# Swapping residues in a nanobody against an HMA domain-containing protein

The target was an HMA domain-containing protein from Flavobacteriaceae, possibly one domain of it: MKAIAQLDHLKSDEDKRIITRNLSRILNVRILDIDLENQIIFFLYANPLTFQQVKQELWRIGYPIKFCKYPTAQNPYVHHHVTDNYEVA

The starting nanobody, numbered sequentially rather than by an antibody scheme, was: QVQLQESGGGLVQPGGSLRLSCAASGSISSFDRVGWYRQPPGKQREWVATILSDGDPRYADSVKGRFAISRDNAKNTVYLQMNDLKPEDTAVYYCNALYGDGDSWGQGTQVTVSS

Every structure and binding outcome here was predicted by computer, and none was measured.

## G100F

The starting nanobody was our first template, the design to beat. G100F replaced its CDR3 Gly100, whose backbone hydrogen-bonded to target Arg21. Computed binding went down. The new ring lay against Arg21, and the backbone bond moved to target Arg25. The loop may have accommodated such bulk poorly.

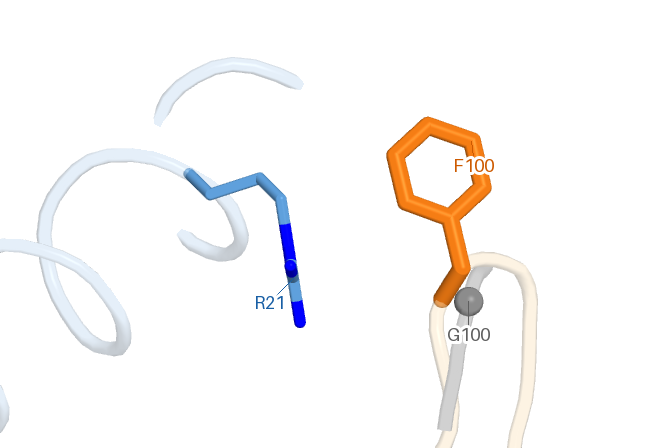
G100F beside target Arg21, with the old residue gray, the new one orange and target residues blue. The close-ups each come from a single predicted structure, whose polar contacts are dashed; the description keeps to bonds found in a majority of the models.

## L52I

In CDR2, L52I changed a leucine that rested against target Glu14. The design ranked far worse, and no reliable complex emerged. Isoleucine is just as hydrophobic but branches nearer the backbone, so shape probably mattered.

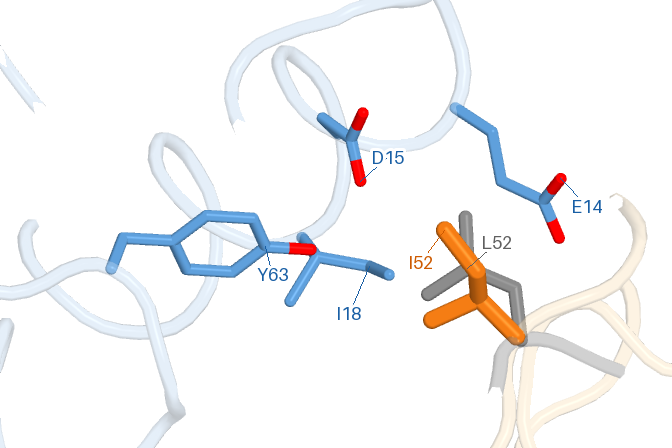
L52I with target Glu14, Asp15, Ile18 and Tyr63.

## S53F

Next door, S53F replaced a serine that only grazed target Glu14. This design underperformed in silico. The nanobody adopted a different pose, with its Phe53 against target Ile4, Lys69, Tyr70 and Pro71. Perhaps the ring fitted the original arrangement poorly, and its new partners did not compensate.

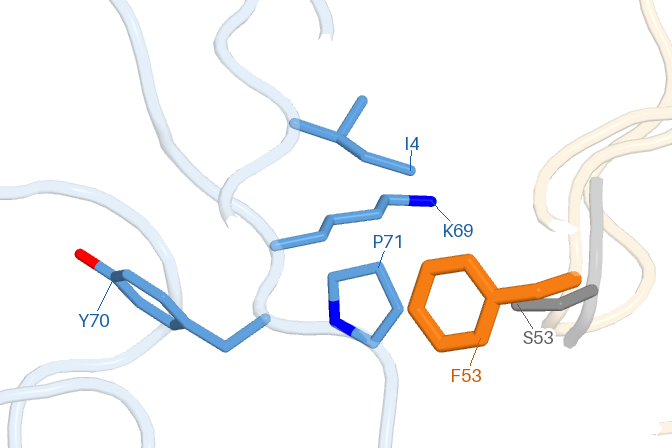
S53F with target Ile4, Lys69, Tyr70 and Pro71, the old binder overlaid on the new pose.

## D101P

Back in CDR3, D101P replaced an aspartate in faint contact with target Arg21 and Arg25. Computed binding held about level, and the template was kept. Pro101 leaned on Arg25, suggesting that this position could spare its charge and accept a stiffer backbone.

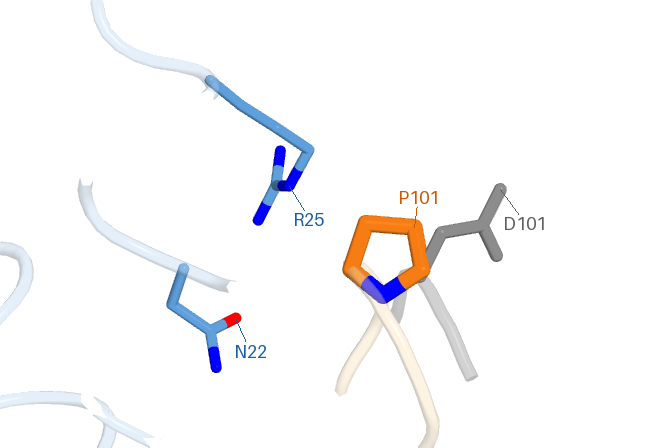
D101P with target Asn22 and Arg25.

## D103P

D103P put proline two residues along, where Asp103 lay against target Arg60 and formed a salt bridge with it. The swap was expected to reduce affinity sharply, and the nanobody could not be placed with confidence. Losing the charge pair was a likely cause, though proline may also have distorted the loop.

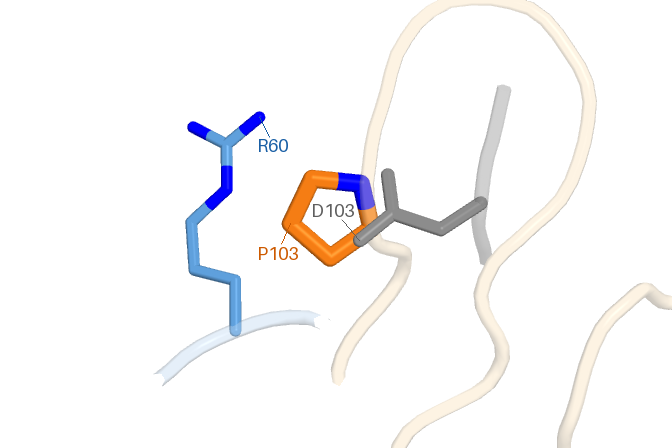
D103P beside target Arg60.

## Y59I

Y59I changed a CDR2 tyrosine that hydrogen-bonded through its backbone to target His9. The design ranked better and became the template. Ile59 kept the same bond, which needed no aromatic ring, but that unchanged contact did not explain the gain.

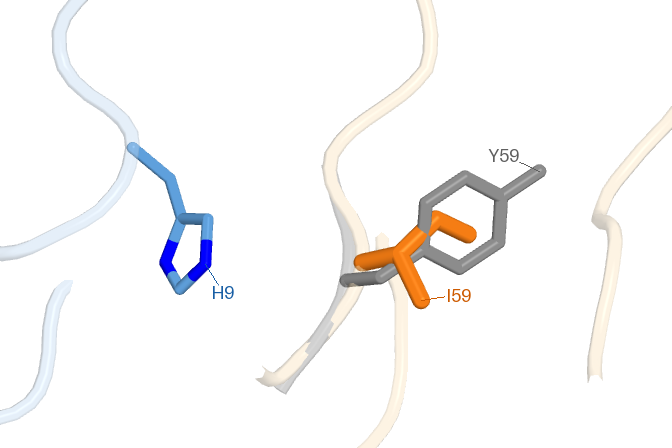
Y59I beside target His9.

## S53G

With Ile59 carried forward, S53G removed the small CDR2 side chain that brushed target Glu14. Computed binding fell steeply, leaving no dependable pose. Glycine may have made the loop too flexible. Since phenylalanine had also fared worse, the position seemed to want a side chain, but a small one.

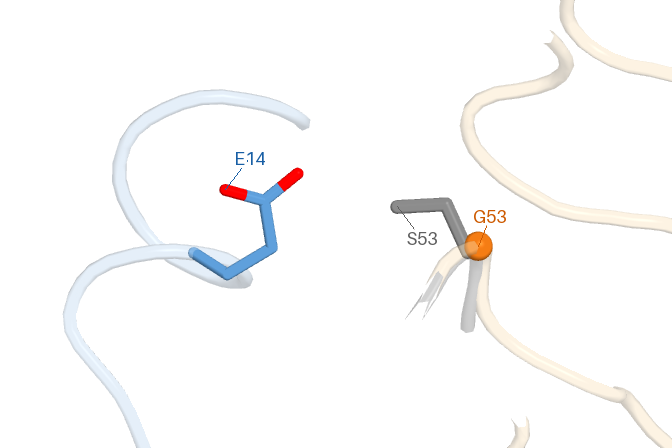
S53G beside target Glu14.

## D103P with Ile59

D103P was then tried on the new template, where binder Asp103 still paired with target Arg60. The design ranked far worse, again without a trustworthy complex. Ile59 apparently could not make up for what this swap cost.

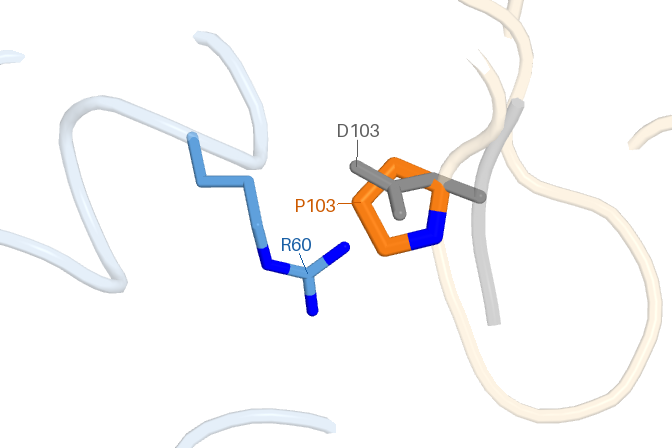
D103P with target Arg60, the variant overlaid on the earlier design's pose.

## R58Q

R58Q replaced a CDR2 arginine that formed a salt bridge with target Asp15 and hydrogen-bonded to the backbone of target His9. It also lay along His9 and Lys11, despite that target lysine's like charge. The design was expected to be a much weaker binder, and its pose was uncertain. Glutamine can donate hydrogen bonds, but it probably lacked the reach and charge to engage Asp15.

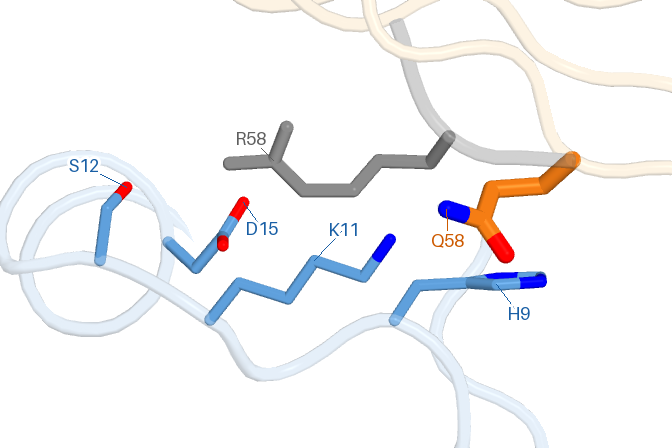
R58Q with target His9, Lys11, Ser12 and Asp15.

## R58T

R58T exchanged the same arginine, with its links to target His9, Lys11 and Asp15, for threonine. Computed binding dropped a long way, and no convincing pose appeared. A short, neutral side chain presumably could not span those partners.

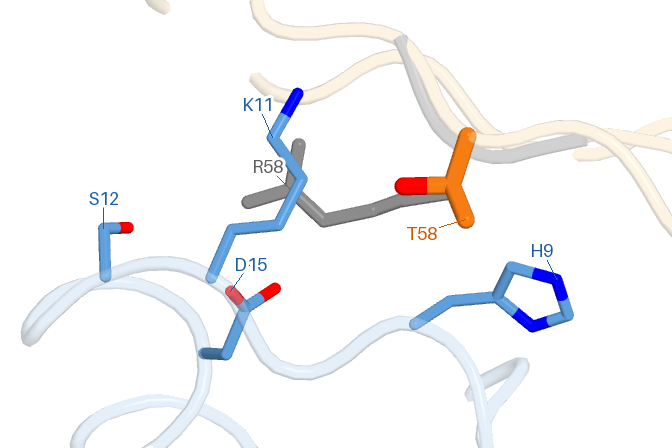
R58T with target His9, Lys11, Ser12 and Asp15, the variant overlaid on the earlier design's pose.

## G100S

G100S gave a small side chain to the CDR3 glycine whose backbone bonded to target Arg21. The design ranked about the same and was not adopted. The backbone bond shifted to target Arg25, and elsewhere binder Asp61 lost its salt bridge with target Lys66. Phenylalanine had caused the same shift, so its penalty more likely came from size.

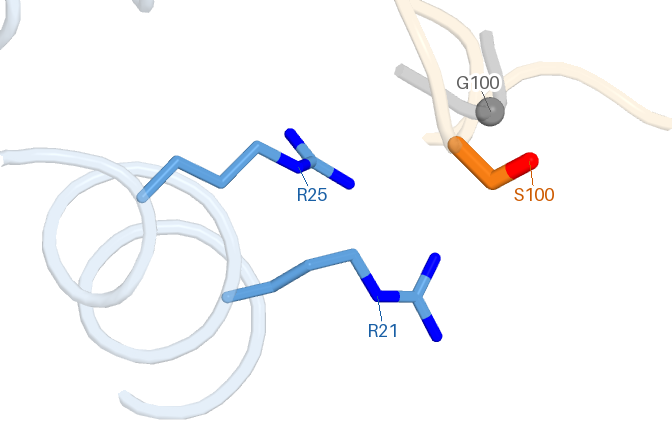
G100S with target Arg21 and Arg25.

## D103W

D103W put a large aromatic group in place of the binder aspartate paired with target Arg60. It underperformed badly in silico, with no reliable placement. Tryptophan lacks proline's backbone constraint, so the missing negative charge looked like the shared problem.

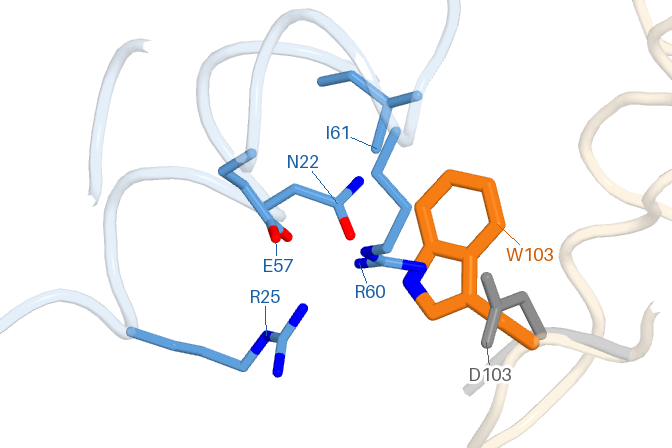
D103W with target Asn22, Arg25, Glu57, Arg60 and Ile61, the variant overlaid on the earlier design's pose.

## G102A

G102A added a methyl group to a CDR3 glycine that just reached target Arg60. Predicted affinity was essentially unchanged, and so the template stayed. Ala102 remained at the fringe, while binder Asp101 settled against target Arg25 and bonded through its backbone to Arg60. Those extra contacts brought no clear benefit.

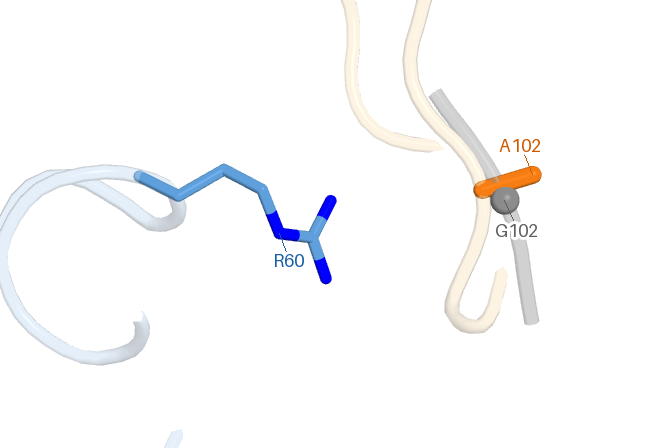
G102A beside target Arg60.

## L52M

L52M put a flexible, unbranched chain where binder Leu52 met target Glu14. The swap was expected to reduce affinity greatly, and the complex was left unresolved. With both methionine and isoleucine faring poorly, leucine's particular shape seemed important, although the Glu14 contact alone did not explain such sensitivity.

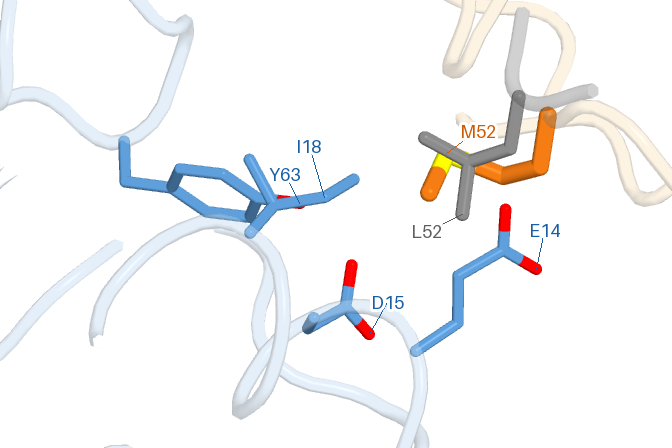
L52M with target Glu14, Asp15, Ile18 and Tyr63.

## T50S

T50S trimmed a methyl group from a CDR2 threonine that skimmed target Gly62. Computed binding went up, and Ser50 joined Ile59 in the template. Serine touched Gly62 just as lightly, so its direct contact offered no explanation. Possibly the smaller residue gave its neighbours room to settle.

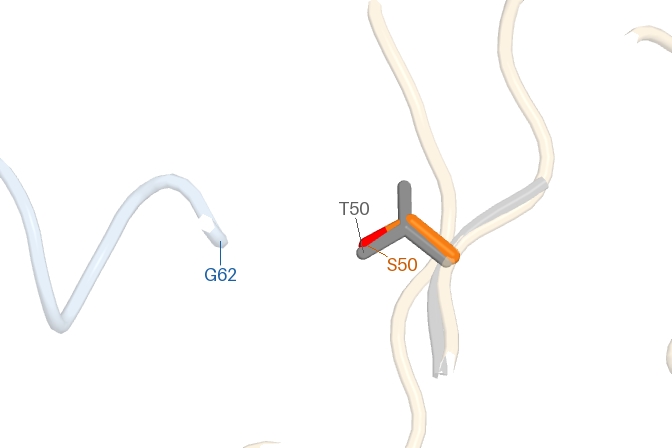
T50S beside target Gly62.

## R58K

R58K kept the positive charge of binder Arg58, which in this template hydrogen-bonded to target Ser12 as well as engaging His9, Lys11 and Asp15. The design ranked far worse and gave no credible pose. Charge alone thus appeared insufficient. All three replacements lacked arginine's flat guanidinium group, which can bond to several partners at once.

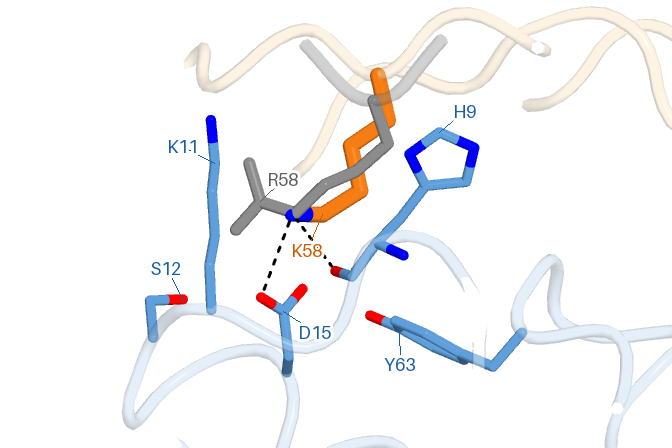
R58K with target His9, Lys11, Ser12, Asp15 and Tyr63.

## L98D

L98D introduced a negative charge where CDR3 Leu98 nestled against target Ile61. The result was expected to be a far weaker binder. Asp98 formed a salt bridge with target Arg60, binder Asn96 hydrogen-bonded to that arginine, and binder Leu52 gained contact with target Ile18.

However, binder Arg33 now sat near the like charge of Arg60 and lost its bond to the Ile61 backbone. Binder Tyr37 also lost its bonds to the backbone of target Trp59 and Gly62. The new charge pair probably could not repay the lost hydrophobic contact and hydrogen bonds.

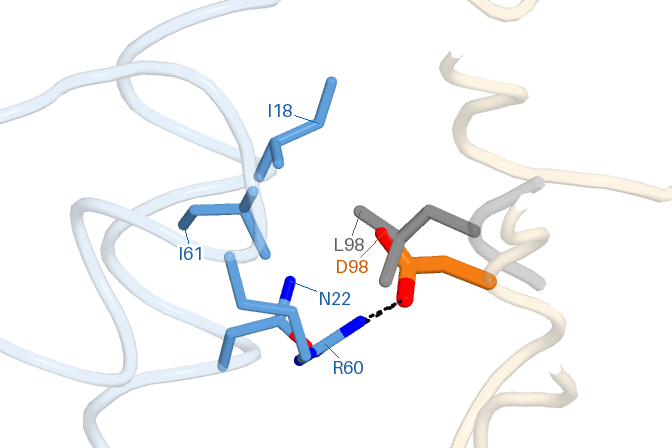
L98D with target Ile18, Asn22, Arg60 and Ile61.

## T50S and Y59I together

The best design carried T50S and Y59I. It ranked far better than the start, with a confidently predicted interface.

Its sequence was: QVQLQESGGGLVQPGGSLRLSCAASGSISSFDRVGWYRQPPGKQREWVASILSDGDPRIADSVKGRFAISRDNAKNTVYLQMNDLKPEDTAVYYCNALYGDGDSWGQGTQVTVSS

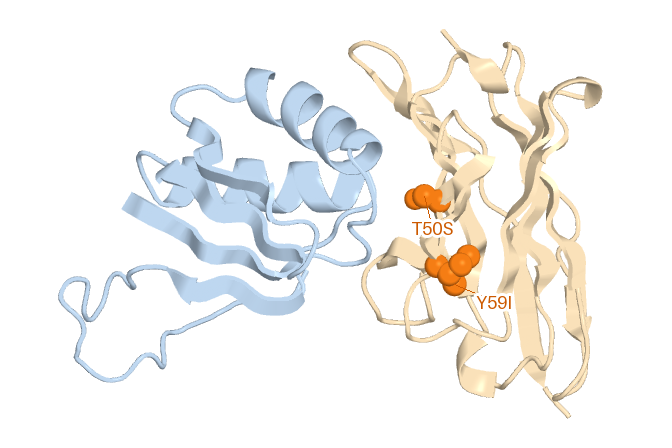
The final complex, with the target pale blue, the binder pale orange and the T50S and Y59I side chains as orange spheres.

## What the target wanted

The predictions favored keeping four binder residues: Arg58 for the network around target His9, Ser12 and Asp15, acidic Asp103 opposite target Arg60, hydrophobic Leu98 against target Ile61, and Leu52 against target Glu14. They also preferred isoleucine at binder position 59 and serine at 50 and 53, with Ser53 hydrogen-bonding to Glu14 in the final model.

Other modelled contacts were never tested by a swap. Binder Asp32 paired with target Arg17 and Arg21, and binder Asp61 with target Lys66. The nanobody's Arg33 and Tyr37 held the target backbone from Trp59 to Gly62. Its Tyr37, Arg45 and Trp105 gathered around Trp59, while its Trp47 covered target His9, Gly62 and Pro64.

The binder's CDR3 tolerated serine at 100, proline at 101 or alanine at 102, each without clear gain. The predictions argued against phenylalanine at 53 or 100, glycine at 53, an acid at 98 and loss of the acid at 103. At 52 and 58, they disfavored even close chemical relatives.